Student: A tryptophan sits in a loop of this acetyltransferase, in the site where a nanobody is modelled to bind. How do the two proteins meet?

The acetyltransferase target: MDATVGLFPPFTSDFGRSIRFGRNVFINSGCRFQDQGGLTIGDGALIGHNTVIATLNHAMDPARRADLEPAPVVIGKDVWIGSNSTVTPGVTIGDGAVIGAGSVVTRDIPAGTAAVGSPARVVREVLPG

The starting nanobody: EVQLVESGGGLVKPGGSLRLSCAASGFPFSIFLMAWFRQAPGKEREFVSAIWRHGSTKYARSVKGRFTISRDNAKNSLYLQMNSLRAEDTAVYYCAAIVPIMDSGSVSLIYYWGQGTLVTVSS

The two are predicted to dock like this:
């Protein structure tokens, strides 16, 4: 883990070996990352309190329900995720995006946009014009 | 108290260069998105360039390739190198800090502005 990563306890991950941290990442306390499906957190990302990131799904077929289906999550550079948010498997959050507190991110978020809600929807660009 | 103080404006001939500086105080500069905006006489303030905490940048199409934004987080300073200046670049240039306020179910953006520095590009 890069020495520039600020990680505040309590923090839980399933194994921690499948998280790739960039430089100057800040993760506030209470975060829970399921990393077995792959998790990349870009340079300068800020992740607020009690954020959950999931990277595994179970198979939709009941006969295969015990199978785990990895779907990696990518958090871009300079992303800011508000407190109490959830990121579901397979999501990419583009560079510079801002996720409002209490959001459930179920689809990719374009770079430089702000998204809120459950499910999260883009509400504006971070920079006007 | 948040303060943003621009400097480096002046009169320059077309094709010339200027470097603007913005000294910041009263907030944790290294955390926030920083930007330059400009306002020409009789026009609305418009976006010029932005630089995120870790160095990602964005440029308005009209300045891309000619202007370079940079920041020095240790000195709490933001810069704009302006090359190949044109008459249409004449404006008051403003430093801005863009602070997201993230409430449950919403994101609001608060802008802190400097006083501006005048750039005049004229023969």
């Amino acid at each position: 883990m890069d020495a520039t990563v600020g990680l505040f306890p309590p923090f839980t991950s399933d194994f921690g070996r499948s998280i790739r941290f960039g430089r100057n990442v800040f993760i506030n306390s209470g975060c829970r990352f399921q990393d077995q499906g792959g998790l990349t957190i870009g340079d300068g990302a800020l992740i607020g309190h009690n954020t959950v990131i999931a990277t595994l799904n179970h198979a939709m077929d009941p006969a295969r329900r015990a199978d785990l289906e990895p779907a990696p999550v990518v958090i871009g550079k300079d992303v800011w995720i508000g407190s109490n948010s959830t990121v579901t498997p397979g999501v990419t959050i583009g560079d510079g995006a801002v996720i409002g507190a209490g959001s459930v991110v179920t689809r990719d978020i374009p770079a430089g946009t702000a998204a809120v809600g459950s499910p999260a929807r883009v509400v504006r660009e971070v920079l006007p014009g | 108290e948040v303060q943003l103080v621009e400097s480096g404006g002046g009169l320059v001939k077309p094709g010339g260069s200027l470097r603007l500086s913005c000294a910041a105080s009263g907030f944790p500069f290294s955390i926030f998105l920083m930007a330059w905006f400009r306002q020409a006489p009789g026009k609305e303030r418009e976006f010029v360039s932005a630089i995120w905490r870790h160095g990602s940048t964005k440029y308005a199409r009209s300045v891309k390739g000619r202007f370079t934004i940079s920041r020095d987080n240790a000195k709490n300073s933001l810069y704009l190198q302006m090359n190949s200046l044109r008459a249409e670049d004449t404006a008051v240039y403003y430093c801005a800090a863009i602070v997201p306020i993230m409430d449950s179910g919403s994101v609001s953006l608060i802008y802190y502005w400097g006083q501006g520095t005048l750039v005049t590009v004229s023969s």

Tutor: That tryptophan is target W80, and binder I31, F32, P100 and M102 gather around it. The binder's CDR2 reaches target D43 and D78, while its framework meets target L127 and P128. Numbering is sequential along each chain, not by an antibody scheme. Every structure and binding outcome here is computed rather than measured.

Student: What does M102D do in CDR3?

Tutor: It is predicted to diminish binding. The methionine lies against target W80, V98 and G100, and with aspartate the nanobody has no reliable placement. A short, charged side chain probably suits this nonpolar patch poorly.

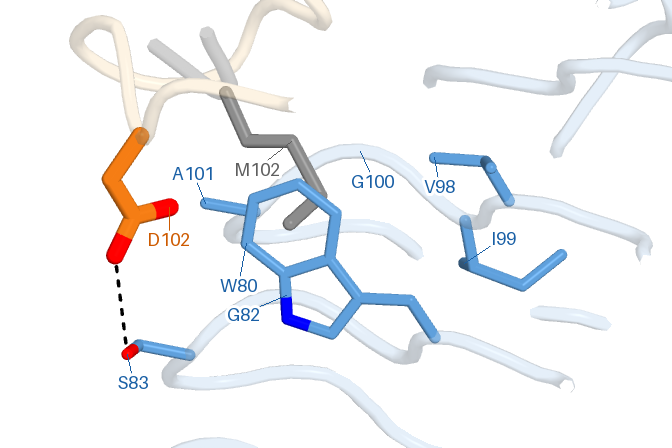
Binder mutation M102D, with the old side chain gray, the new one orange, and target residues including W80, V98 and G100 blue. Only one of the repeated predictions is pictured each time, with dashes for its possible hydrogen bonds; a bond that most other predictions lack is treated as absent in the text.

Student: And V107K, further along that loop?

Tutor: Computed binding goes down. Valine touches target V98, A114 and V116, whereas the lysine variant's pose is uncertain. Lysine may be too long or too costly to bury there.

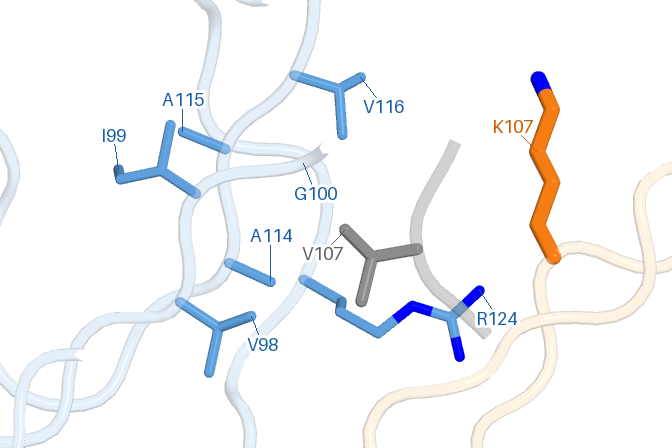
V107K laid onto the earlier design's pose, near target V98, A114 and V116.

Student: How does S56H+S104M fare, spanning CDR2 and CDR3?

Tutor: It ranks worse than the start. Binder S56 hydrogen-bonds to target D78, and binder S104 only grazes target A101. Losing that bond could matter, but the new contacts are unclear and neither mutation is tested alone.

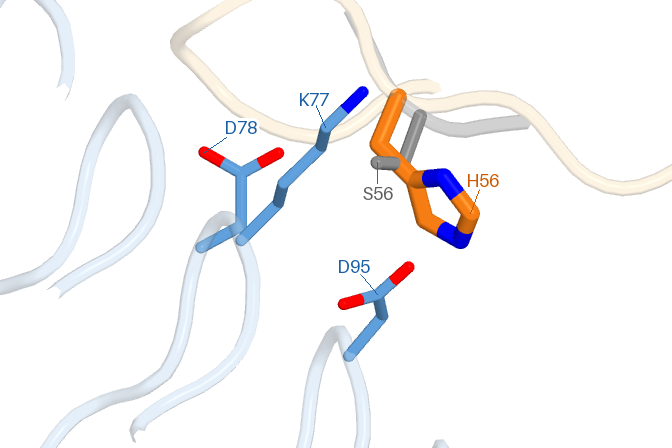
S56H beside target K77, D78 and D95.

Student: What about A50W in CDR2?

Tutor: This variant ranks worse. Alanine rests against target L127, and no dependable pose emerges with tryptophan. The large ring plausibly crowds a spot already shared by binder L33, F47 and W52.

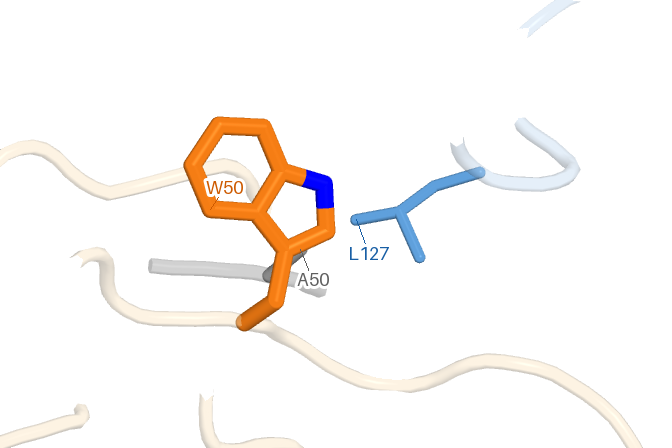
A50W beside target L127.

Student: What happens with G105P in CDR3?

Tutor: Computed binding goes down. Glycine merely brushes target A101 and V116, and the variant cannot be placed with confidence, so contacts explain little. The loop may need a backbone shape that glycine allows.

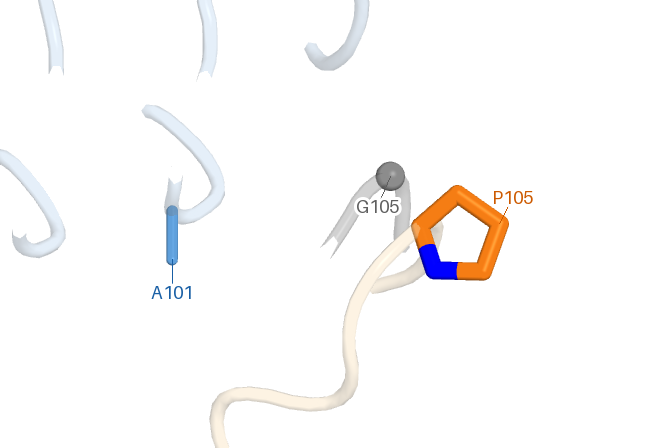
G105P near target A101.

Student: And W52F+G105S?

Tutor: The pair is predicted to diminish binding, so the start remains the best design so far. Binder W52 in CDR2 spans target D78, G96 and L127, while the variant's pose is unresolved. The smaller ring, the loss of glycine or both could be responsible.

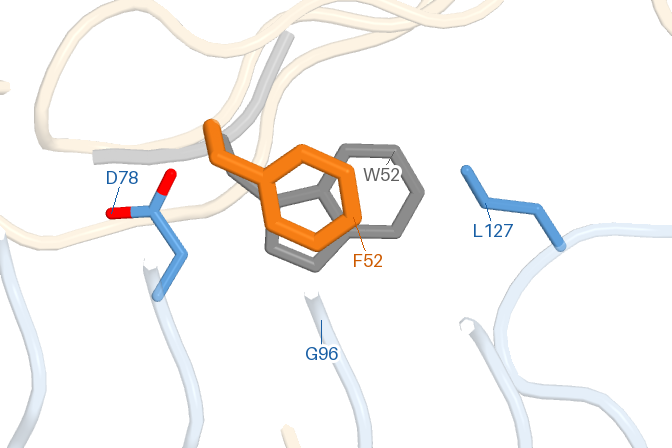
W52F with target D78, G96 and L127.

Student: How does L109F in CDR3 compare?

Tutor: It ranks better and is carried forward. Like leucine, phenylalanine lies on target R124 and V126, perhaps covering them more fully. Elsewhere, binder V107 gains a backbone hydrogen bond to target R124, while binder F32 loses contact with target W80.

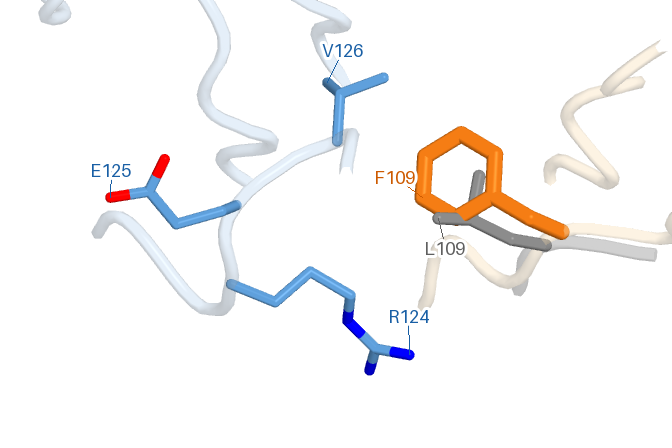
L109F beside target R124, E125 and V126.

Student: What does adding I31F in CDR1 do?

Tutor: Computed binding goes up, making L109F+I31F the best design so far. In the L109F design, the isoleucine has no consistent target contact. Phenylalanine reaches target F26 and L46, likely burying more nonpolar surface. Binder F32 also regains target W80, though binder V107 loses target V116.

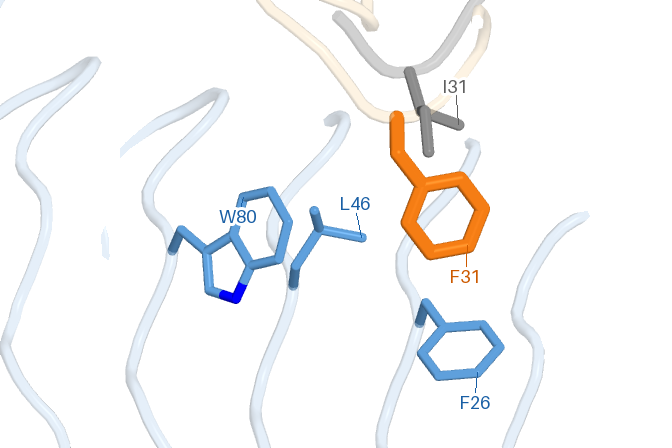
I31F with target F26, L46 and W80.

Student: And D103Y in CDR3?

Tutor: It ranks about the same and is not kept. Both aspartate and tyrosine only skim target A101, which suggests that this side chain contributes little to the interface.

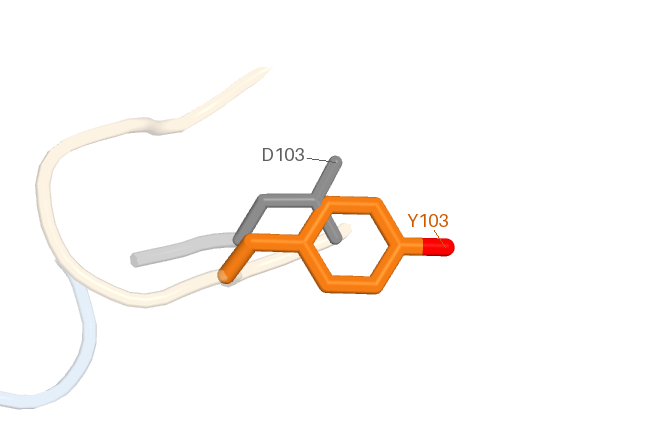
D103Y, with no target residue near enough to draw.

Student: What about S108G in the same loop?

Tutor: That is predicted to diminish binding. Either residue makes only marginal contact with target R124, and binder V107 even recovers target V116, so the contacts don't explain it. Glycine might leave this stretch too flexible.

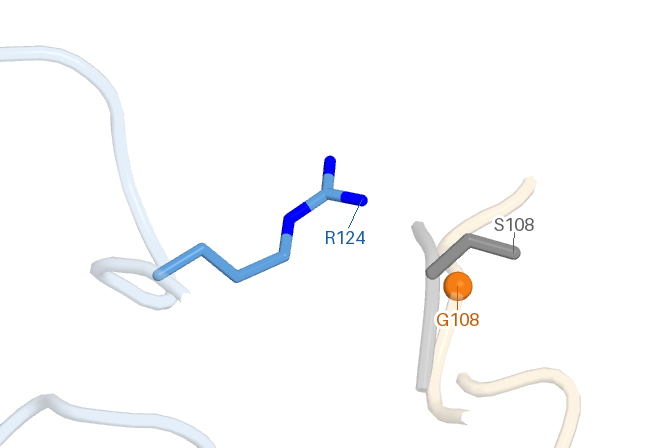
S108G near target R124.

Student: How does P100S+F109W do, both in CDR3?

Tutor: It ranks far worse. In the best design so far, binder P100 sits against target W80, and binder F109 nestles among target V98, A114, R124 and V126. The variant has no trustworthy pose. Serine may give up proline's packing and rigidity, or tryptophan may be too bulky, but their effects can't be separated.

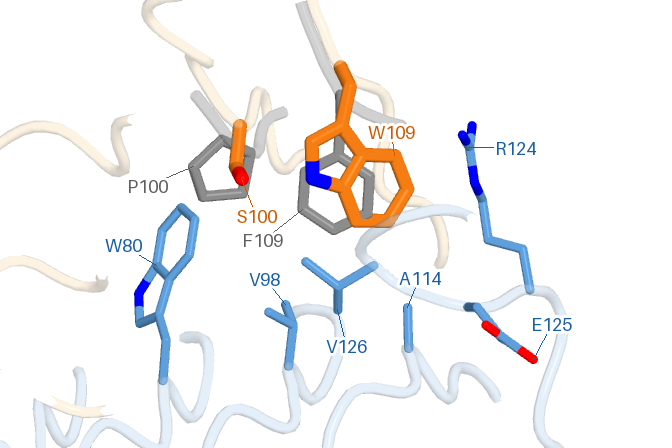
P100S+F109W with target W80, V98, A114, R124 and V126.

Student: What does V107F give?

Tutor: Computed binding goes down sharply. Valine contacts target A114 on a strand, and with phenylalanine the complex is no longer confidently modelled. Since lysine also ranks worse here, limited room is a likelier shared cause than charge.

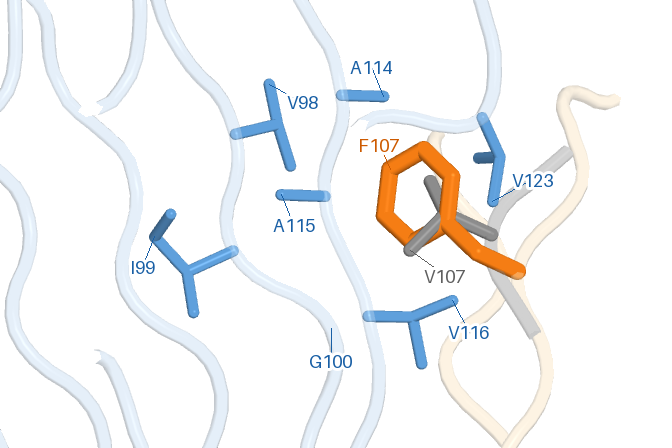
V107F near target V98, A114, V116 and V123.

Student: And H54S+S108T, in CDR2 and CDR3?

Tutor: Together they are predicted to boost binding greatly, and both join I31F and L109F. Histidine lies against target R23, D43 and G44, with a hydrogen bond to D43 and a backbone one to D78. Serine keeps the D43 packing and that backbone bond, and adds another hydrogen bond to target D78. Meanwhile, binder S56 loses its bond to D78, and binder W52 loses target G96.

A small hydroxyl side chain may fit better between the two target aspartates. Threonine, like the serine it replaces, hardly reaches target R124, but it could steady CDR3, so neither mutation gets sole credit.

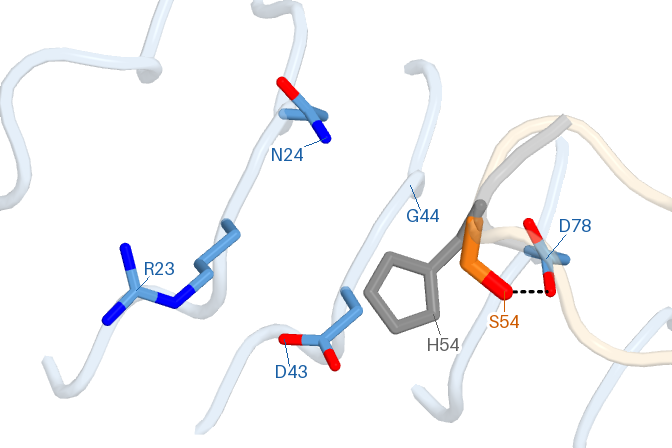
H54S among target R23, N24, D43, G44 and D78.

Student: What happens with P100E on that design?

Tutor: It ranks far worse. Glutamate still meets target W80, as proline does, and binder V107 gains target V98, so lost contacts are not the explanation. Proline may hold the loop in shape, and a polar replacement may sit poorly beside the aromatic ring.

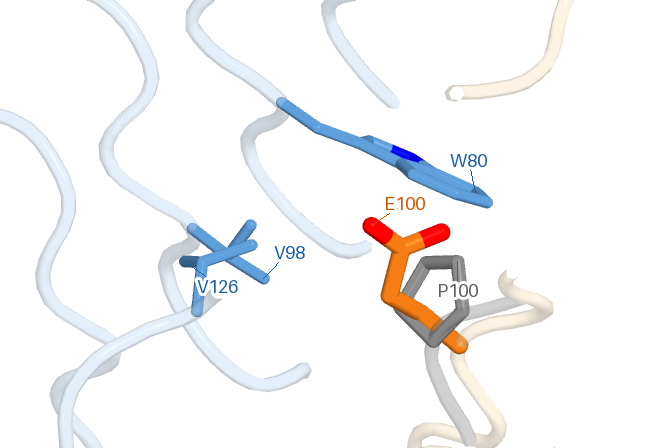
P100E with target W80, V98 and V126.

Student: How about S106L in CDR3?

Tutor: Computed binding is essentially unchanged, so serine stays. Serine grazes target V116, and leucine grazes V116 and R124, apparently burying too little to matter.

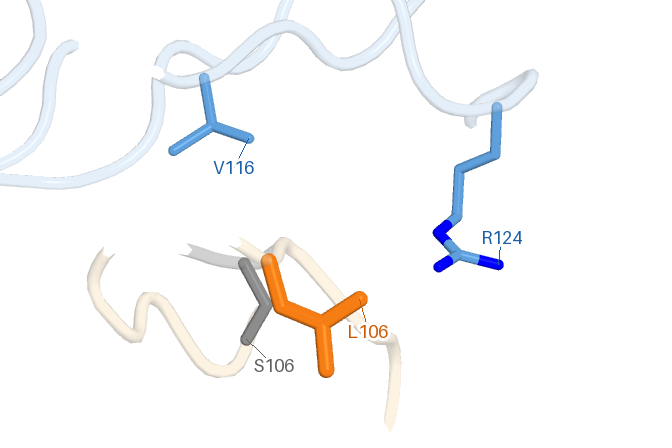
S106L near target V116 and R124.

Student: And S54G+P100N?

Tutor: This pair is predicted to diminish binding greatly, and it yields no reliable pose. Glycine removes the hydroxyl that binder S54 offers target D78, while asparagine replaces the proline against target W80. Either could hurt, though every variant that replaces P100 ranks far worse.

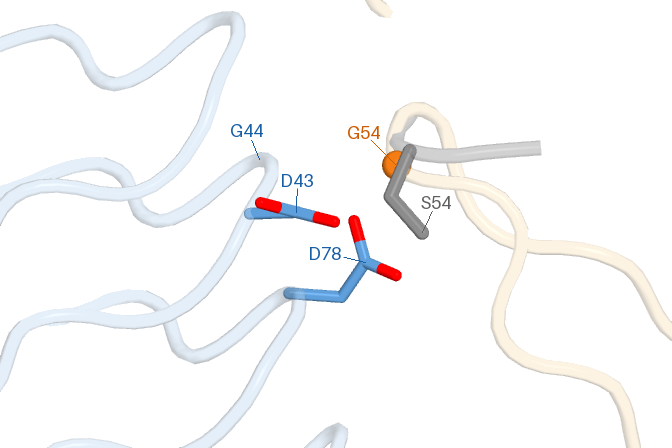
S54G beside target D43, G44 and D78.

Student: Which design ranks best overall?

Tutor: The one carrying I31F+H54S+S108T+L109F. It ranks far better than the start, and its interface is predicted with confidence.

Its sequence: EVQLVESGGGLVKPGGSLRLSCAASGFPFSFFLMAWFRQAPGKEREFVSAIWRSGSTKYARSVKGRFTISRDNAKNSLYLQMNSLRAEDTAVYYCAAIVPIMDSGSVTFIYYWGQGTLVTVSS

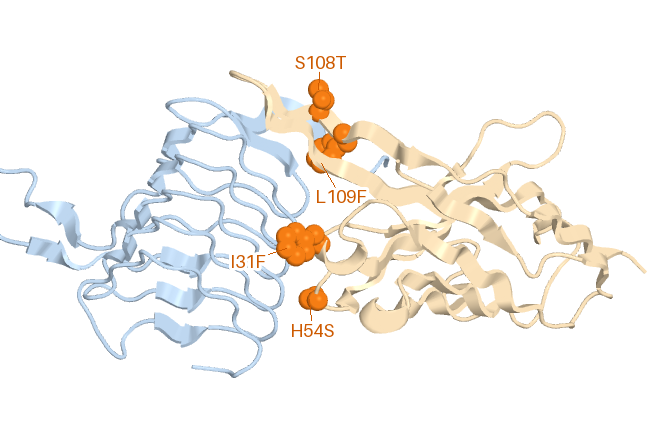
The whole final complex, with the target pale blue, the binder pale orange and the side chains of I31F+H54S+S108T+L109F as orange spheres.

Student: So what does this target want from a binder?

Tutor: The predictions favor nonpolar cover for target W80, supplied by binder F31, F32, P100 and M102, with F31 extending to target F26 and L46. Along the target's strands, they favor a compact valine at binder 107 and phenylalanine at 109, against target A114, V116 and R124. Binder L33, F47 and W52 surround target L127, and binder F37 meets target P128.

At the polar edge, they favor hydrogen bonds: binder R53 to the backbone of target N24 and G44, and binder S54 to target D78, though serine's advantage is seen only alongside binder T108. They disfavor charge at binder 100, 102 and 107, bulk at 50 and 107, proline at 105 and glycine at 108. The larger side chains tried at binder 103 and 106 bring no predicted gain.